The target is an ArnR1-like protein from Nitrososphaerota, built around a winged helix-turn-helix domain, and the sequence here may be just one domain of it. The binding site spans a helical face, a neighbouring loop and the strands beside it, mixing hydrophobic side chains with charged ones.

Target sequence: MDLIEESTKILSAALEGASRARIAALQQHLKHNEIEWLLKMLVDRKLLEMDSTSSSAYYWTTVNGVKLLEIRFNMERMLQAQKSLV

Starting nanobody: QVQLVESGGGSVQPGESLRLSCQASGRSFSRFSMAWYRQAPGKQRELVARITVRGYPFYGDSAWGRFTISRDNTRNTVYLQMTSLNVEDTAVYYCNGERKDRANDDVSTEYWGRGTQVTVSS

This is the structural model for those sequences.
């Protein structure tokens, strides 16, 4: 598992909010416990925020998560790395 | 439906500033992620800056330290304040808006403006 790549996918998906189901669909190659570990790690690091007011967990990328995405995006451009941008 | 209209483009000399505005018509502007993209002749369209629904800015390297994105939800407007312009900033600048459907995370509605020309030349 590429920790940086998988974390970046989650943070990008949750920029404007993402359900747990949406996040799992983007991470089909990971086991359930790996997805849980990633979500917990991102929340613990204050990169992601969980909204638990409904029966299904919903996630929002925090200001810190947005800053990490910005750094990653610009680093990839400087290194000429391929990136999934629209 | 939402229409996006850019304004504020024009011709300036290197080192000068411009402020771009994007006026959104329609409802629910506060639910949109807003962005500025640009496209120079012969190049692919690139992200300049994005501002999330919660107001968090995200800058591409072309904007680094020189441009500021902001939004005014009471006026349905997003802004791009550009300073220290150089010839490489010459492009058509496009306003973009995107709203995700919370009931279906796979569905989003995306809108584009027609663009406003920015030309930097001595």
């Amino acid at each position: 598992m590429d920790l940086i790549e998988e974390s970046t996918k989650i943070l990008s998906a949750a920029l404007e909010g993402a359900s747990r189901a949406r996040i799992a669909a983007l991470q089909q190659h990971l086991k359930h416990n790996e997805i849980e570990w990633l979500l917990k790690m991102l929340v613990d690091r204050k990169l992601l925020e969980m909204d638990s007011t409904s029966s299904s967990a919903y996630y929002w990328t925090t200001v810190n998560g947005v800053k990490l995405l910005e750094i990653r995006f610009n680093m990839e451009r400087m290194l000429q790395a391929q990136k999934s941008l629209v | 439906q939402v229409q996006l209209v850019e304004s504020g483009g024009g011709s300036v000399q290197p080192g000068e500033s411009l402020r771009l505005s994007c006026q959104a018509s329609g409802r629910s502007f506060s639910r949109f992620s807003m962005a500025w993209y640009r496209q120079a002749p012969g190049k692919q369209r690139e992200l300049v800056a994005r501002i999330t629904v919660r107001g968090y800015p995200f800058y591409g390297d072309s904007a680094w330290g020189r441009f500021t994105i902001s939004r005014d939800n009471t006026r349905n407007t997003v802004y791009l304040q550009m300073t220290s312009l150089n010839v490489e900033d010459t492009a058509v600048y496009y306003c973009n808006g995107e709203r995700k459907d919370r009931a279906n995370d796979d569905v989003s509605t995306e809108y584009w403006g027609r663009g406003t020309q920015v030309t930097v030349s001595s």

Residues are numbered sequentially along each chain, without an antibody numbering scheme. All structures and binding outcomes here are computed predictions, with nothing measured in the lab.

At the start, the binder's CDR2 lies across target Glu16, Trp60 and the helix running through Val66 and Phe73. CDR3 reaches toward target Arg22, and framework Glu46 and Asp61 form salt bridges with target Arg77. Each variant is compared with the parent, meaning the best design so far.

Problem: What impact does F58Y, in CDR2, have on binding strength?

Solution: Predicted binding strength decreases. Binder Phe58 packs against target Val66, Leu69, Glu70 and Phe73, while the tyrosine variant has no reliable pose. The added hydroxyl may be hard to accommodate on this largely hydrophobic patch. Phe58 stays.

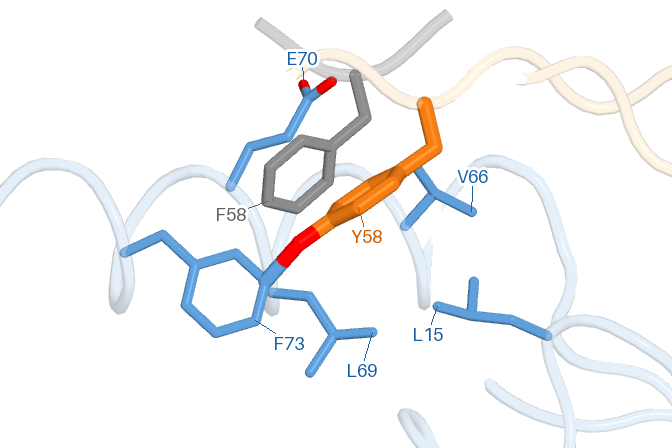
F58Y near target Val66, Leu69, Glu70 and Phe73, with the old side chain in gray, the new one in orange and target residues in blue. Dashes in these pictures mark polar contacts in a single prediction; a bond that most other predictions lack is treated as absent in the text.

Problem: Does T52H, also in CDR2, improve binding?

Solution: No, it is predicted to be a large regression. Binder Thr52 only grazes target Leu15, Glu16 and Val66, and with histidine the complex cannot be placed with confidence. A polar ring may be a poor neighbour for the leucine and valine. The mutation is dropped.

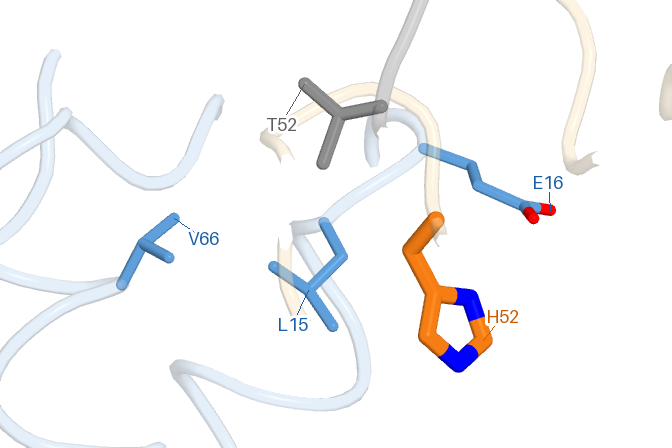
T52H beside target Leu15, Glu16 and Val66.

Problem: How does the CDR2 variant Y56I fare against the parent?

Solution: It fares better in the prediction. Binder Tyr56 rests on target Thr62, Val63 and Val66, and isoleucine keeps only the two valines. Elsewhere, binder Asp61 shifts its packing from target Arg77 to Asn74, and CDR3 loses hydrogen bonds to target Ala13 and Tyr58. The gain may reflect a snugger fit of a compact, branched side chain against the valines. This variant becomes the parent.

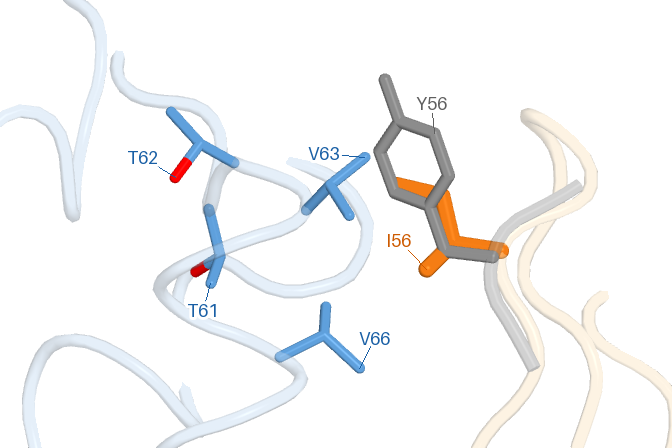
Y56I with target Thr62, Val63 and Val66.

Problem: Does D105V, in CDR3, weaken or strengthen binding?

Solution: Neither; predicted binding is steady. Binder Asp105 hydrogen-bonds to the side chain and backbone of target Ser19 and leans on Arg22. Valine makes no lasting contact, and binder Ser33 also stops packing on target Glu16. These contacts appear dispensable, but with nothing gained the parent stays.

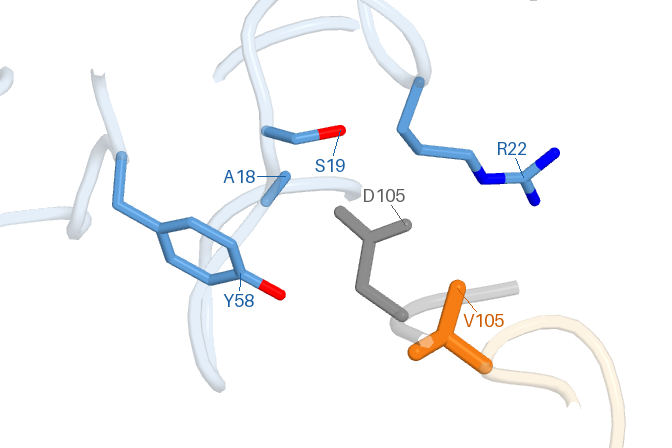
D105V near target Ser19 and Arg22.

Problem: Is Y59N, in CDR2, likely to harm binding?

Solution: No, it is predicted to be neutral. Binder residue 59 hydrogen-bonds to target Glu70 and Asn74 through its backbone, which asparagine does just as tyrosine did. Binder Trp64 picks up target Met78, while binder Asp105 loses its bond to the target Ser19 backbone. Tyr59 is retained.

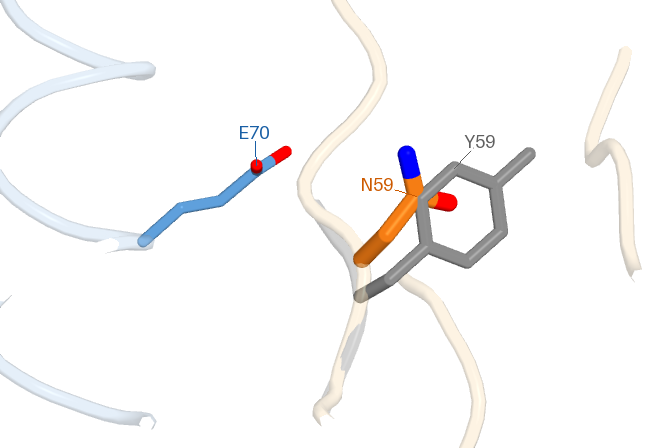
Y59N next to target Glu70.

Problem: How does the CDR2 pair R54T/Y59L change binding?

Solution: It sharply erodes predicted binding. In the parent, binder Arg54 forms a salt bridge with target Glu49, packs on Trp60 and hydrogen-bonds to the Thr61 backbone. The variant has no dependable pose. Since position 59 works through its backbone and tolerates asparagine, losing the arginine is the likelier cause, though the pair cannot prove it. Both mutations are discarded.

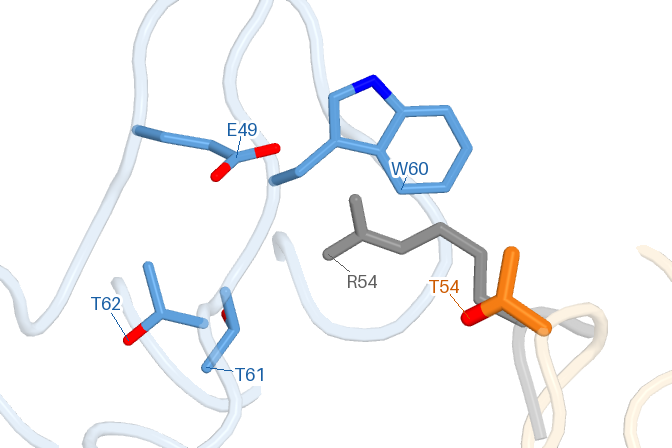
R54T laid onto the parent's pose, with target Glu49, Trp60 and Thr61.

Problem: What impact does V53T/D106Y, spanning CDR2 and CDR3, have on binding strength?

Solution: Predicted binding strength increases. Binder Thr53 keeps valine's packing and backbone hydrogen bond with target Glu16 and adds a side-chain hydrogen bond, as a hydroxyl on a similarly shaped residue can. Binder Asp106, initially salt-bridged to target Arg22, only brushes it in this parent, whereas tyrosine packs against it. Meanwhile, target Glu16 loses a hydrogen bond from binder Ser33 and packing from binder Thr52. Either mutation could account for the gain, and both enter the new parent.

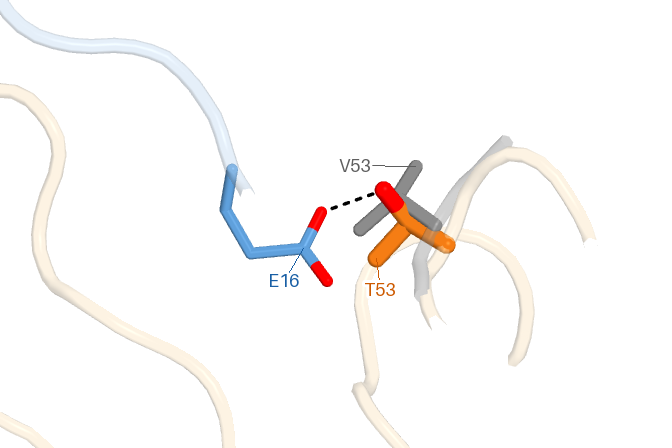
V53T beside target Glu16.

Problem: Does R54V improve binding?

Solution: No, the prediction is a large regression. This time binder Arg54 changes alone, and again no trustworthy pose emerges. Valine, like threonine, is short and uncharged, so it probably cannot replace the salt bridge to target Glu49 or the reach across Trp60. Arg54 stays.

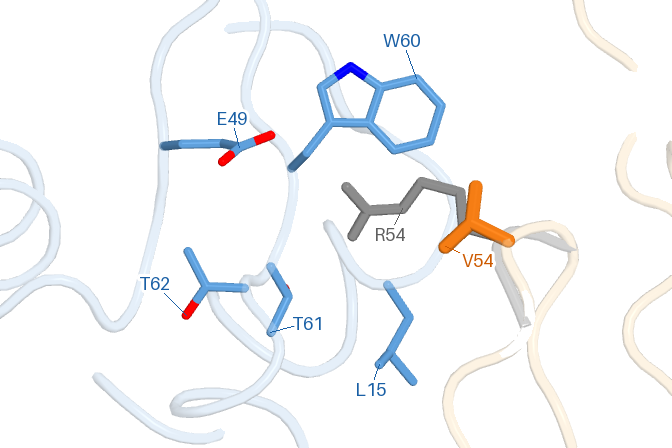
R54V laid onto the parent's pose, with target Glu49, Trp60 and Thr61.

Problem: How does F58S fare against the parent?

Solution: It fares far worse in the prediction, and its pose is uncertain. Serine removes the binder ring that covers target Val66, Leu69, Glu70 and Phe73, presumably leaving that patch with only a small polar group for company. The parent is unchanged.

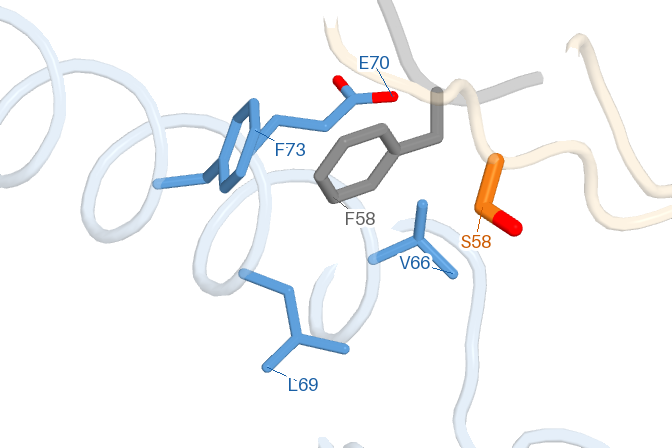
F58S facing target Val66, Leu69, Glu70 and Phe73.

Problem: Does F58H weaken or strengthen binding?

Solution: It greatly weakens predicted binding. Histidine offers a flat ring for the same target patch, yet the binder again finds no convincing position. Tyrosine, serine and histidine all bring polar atoms, which suggests that this spot prefers a fully nonpolar side chain. Phe58 remains.

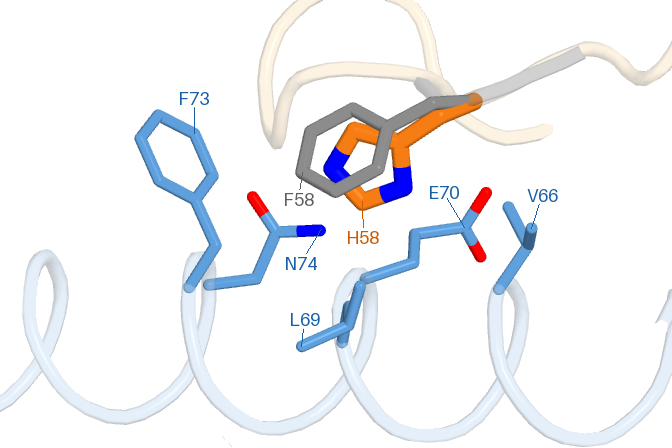
F58H laid onto the parent's pose, with target Val66, Leu69, Glu70 and Phe73.

Problem: Is S33R, in CDR1, likely to harm binding?

Solution: Yes, it is predicted to be very harmful. Binder Ser33 sits against target Glu16, so arginine might look like a natural salt-bridge partner, but the variant yields no reliable pose. With binder Thr53 already at that glutamate, there may be too little room for a long side chain. Ser33 is kept.

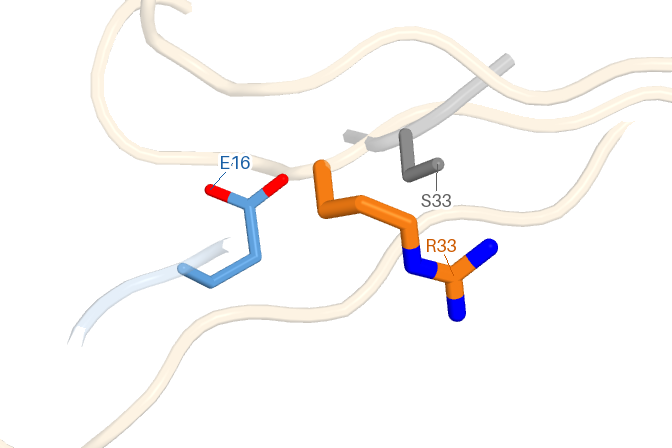
S33R beside target Glu16.

Problem: How does T52F change binding?

Solution: It boosts predicted binding. Binder Thr52 makes only glancing contact with target Leu15 and Glu16, while phenylalanine packs on both and on Val66. Binder Arg54 gives up its hydrogen bond to the target Thr61 backbone. Since histidine did badly here in an earlier parent, the benefit probably depends on filling the space with something hydrophobic. This variant becomes the parent.

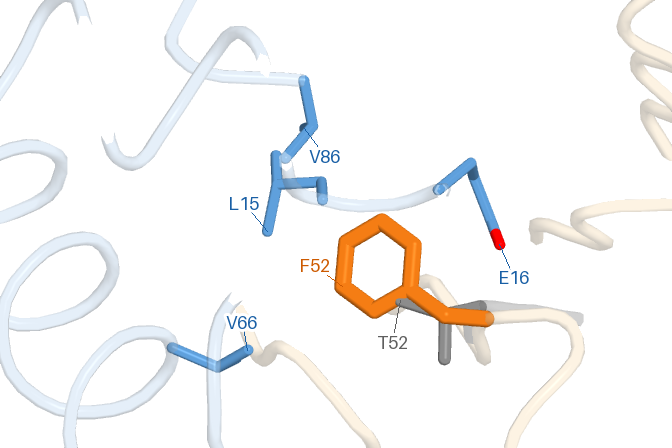
T52F among target Leu15, Glu16 and Val66.

Problem: What impact does F32I, in CDR1, have on binding strength?

Solution: Predicted binding strength is essentially unaffected. Neither phenylalanine nor isoleucine at binder position 32 holds a contact with the target, so the swap seems to have little to act on. The parent stays.

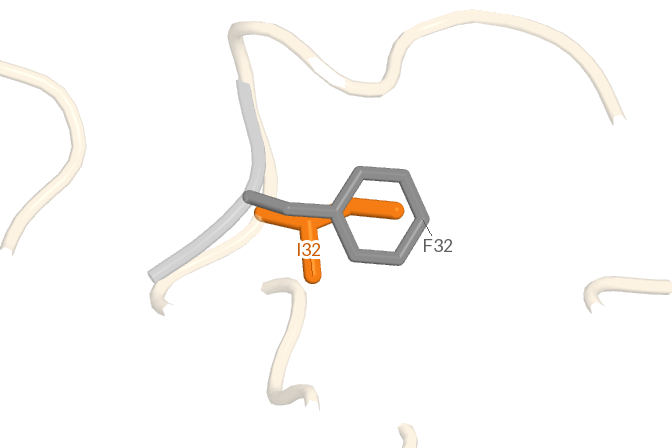
F32I, with no target residue close enough to draw.

Problem: Does R102H, in CDR3, improve binding?

Solution: No; predicted binding is neither better nor worse. Binder Arg102 has no persistent partner on the target, and histidine finds none either, so the positive charge appears unimportant here. The mutation is not kept.

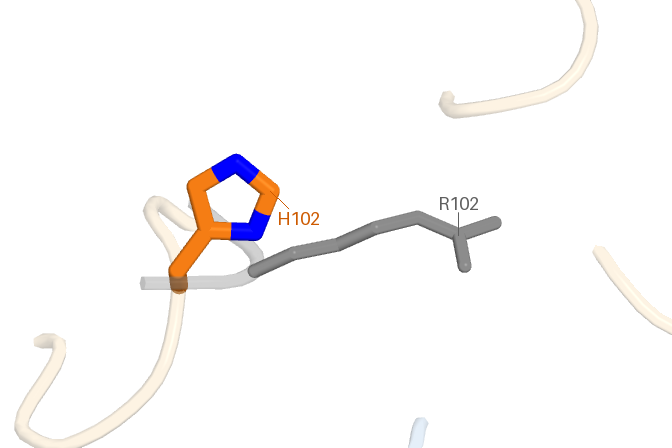
R102H, with no target residue in drawing range.

Problem: How does I56F fare against the parent?

Solution: It fares far worse in the prediction. Binder Ile56 packs on target Val63 and Val66, but phenylalanine holds only Val66, and framework Leu47 loses its contact with target Phe73. Isoleucine has now outperformed both aromatics, suggesting that shape matters here as well as hydrophobicity. The contacts alone do not explain the size of the drop. Ile56 stays.

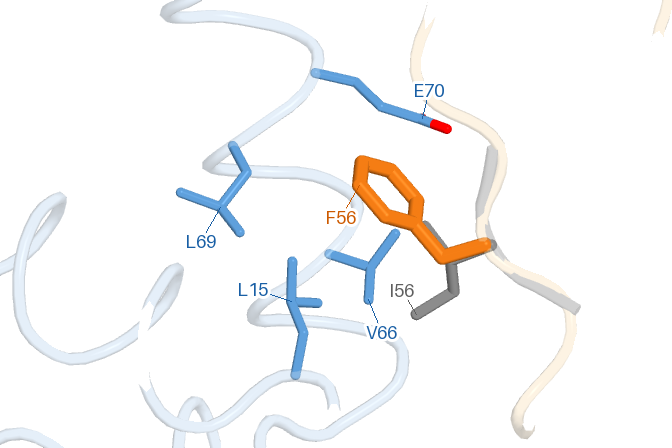
I56F with the parent laid onto the variant's pose, near target Leu15, Val66, Leu69 and Glu70.

Problem: Does S28D/K100M, spanning CDR1 and CDR3, weaken or strengthen binding?

Solution: Neither; predicted binding holds steady. Binder position 28 makes no stable target contact before or after. Binder Lys100 hydrogen-bonds to the target Gly17 backbone, whereas methionine merely skims Glu16. Binder Tyr106 gains packing on target Ala18 and a hydrogen bond to the Ser19 backbone, while binder Asp105 slips off target Arg22. These shifts may offset each other, and neither mutation is carried forward.

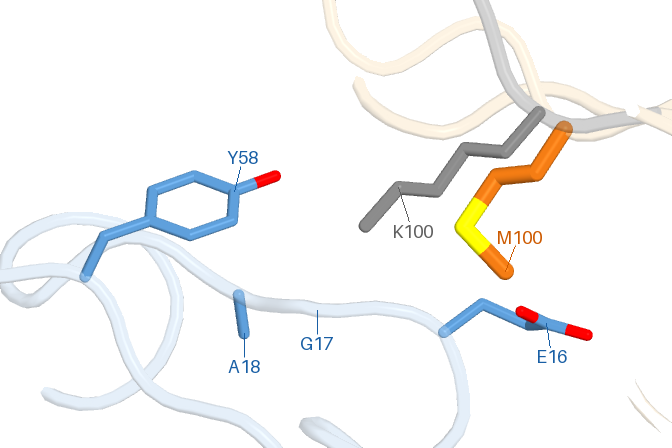
K100M near target Glu16, Gly17 and Ala18.

Problem: Is Y106R, in CDR3, likely to harm binding?

Solution: No, the predicted effect is neutral. Binder Arg106 packs on target Arg22 as tyrosine did, despite bringing two positive charges close together. Arginines can stack their flat ends, and surrounding water may soften the repulsion. Tyr106 is retained.

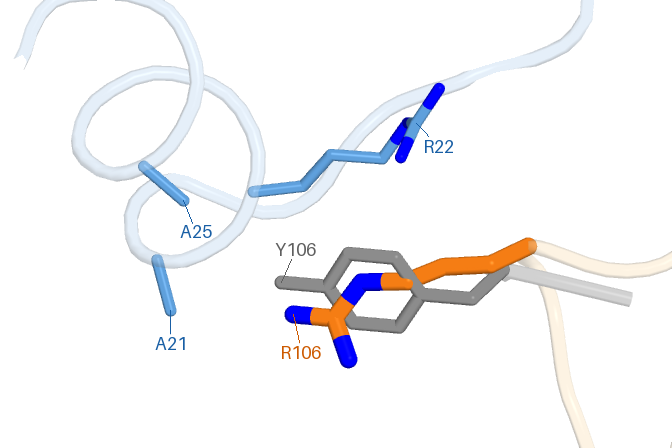
Y106R next to target Ala21, Arg22 and Ala25.

Problem: How does the CDR3 pair R102H/S108T change binding?

Solution: It leaves predicted binding about as it is. Neither binder position engages the target steadily, with the old side chains or the new, which agrees with the result for R102H alone. The parent stands.

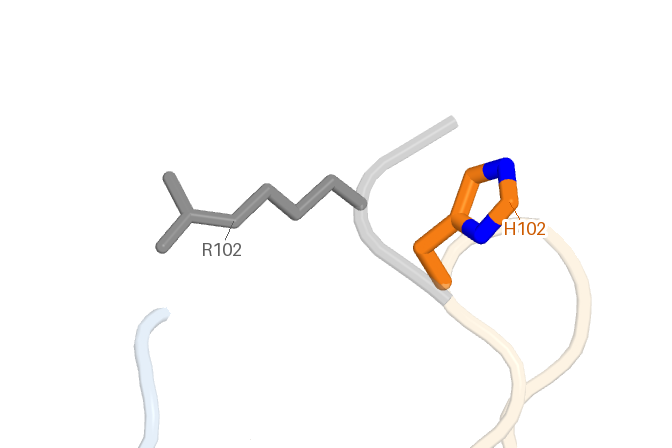
R102H in the R102H/S108T variant, with no target residue near enough to show.

The best design overall carries T52F/V53T/Y56I/D106Y. It is predicted to bind far better than the starting nanobody, with a confidently modelled interface.

Final sequence: QVQLVESGGGSVQPGESLRLSCQASGRSFSRFSMAWYRQAPGKQRELVARIFTRGIPFYGDSAWGRFTISRDNTRNTVYLQMTSLNVEDTAVYYCNGERKDRANDYVSTEYWGRGTQVTVSS

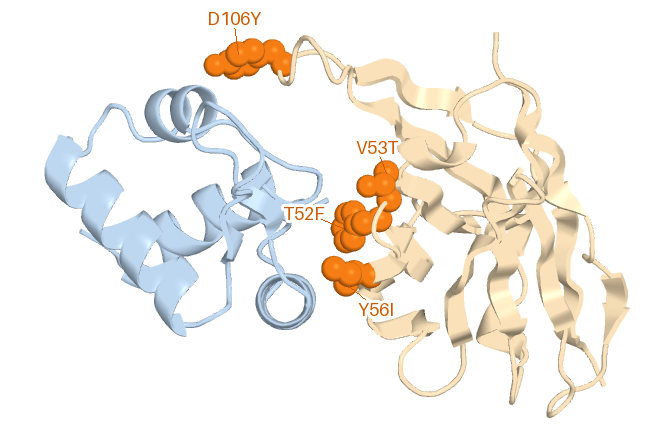
The final complex, with the target in pale blue, the binder in pale orange and the side chains that differ from the start as orange spheres.

So what does this target want? The predictions favor a CDR2 that presents well-fitted hydrophobic side chains: Phe52 against target Leu15, Glu16 and Val66, a compact Ile56 against Val63 and Val66, and Phe58 across Val66, Leu69, Glu70 and Phe73. They also favor the long, positive binder Arg54, which pairs with target Glu49 and lies on Trp60. Binder Thr53 hydrogen-bonds to target Glu16 and binder Tyr106 packs on target Arg22, though their predicted benefit is established only as a pair.

Around this core, the backbone of binder residue 59 bonds to target Glu70 and Asn74, and framework Glu46 and Asp61 pair with target Arg77, although those acids are never varied. Binder positions 28, 32, 100, 102, 105 and 108 tolerate the substitutions tried, and 106 also accepts arginine. The predictions argue against polar side chains at binder position 58, histidine at 52, aromatic rings at 56, short uncharged residues at 54 and a bulky arginine at 33.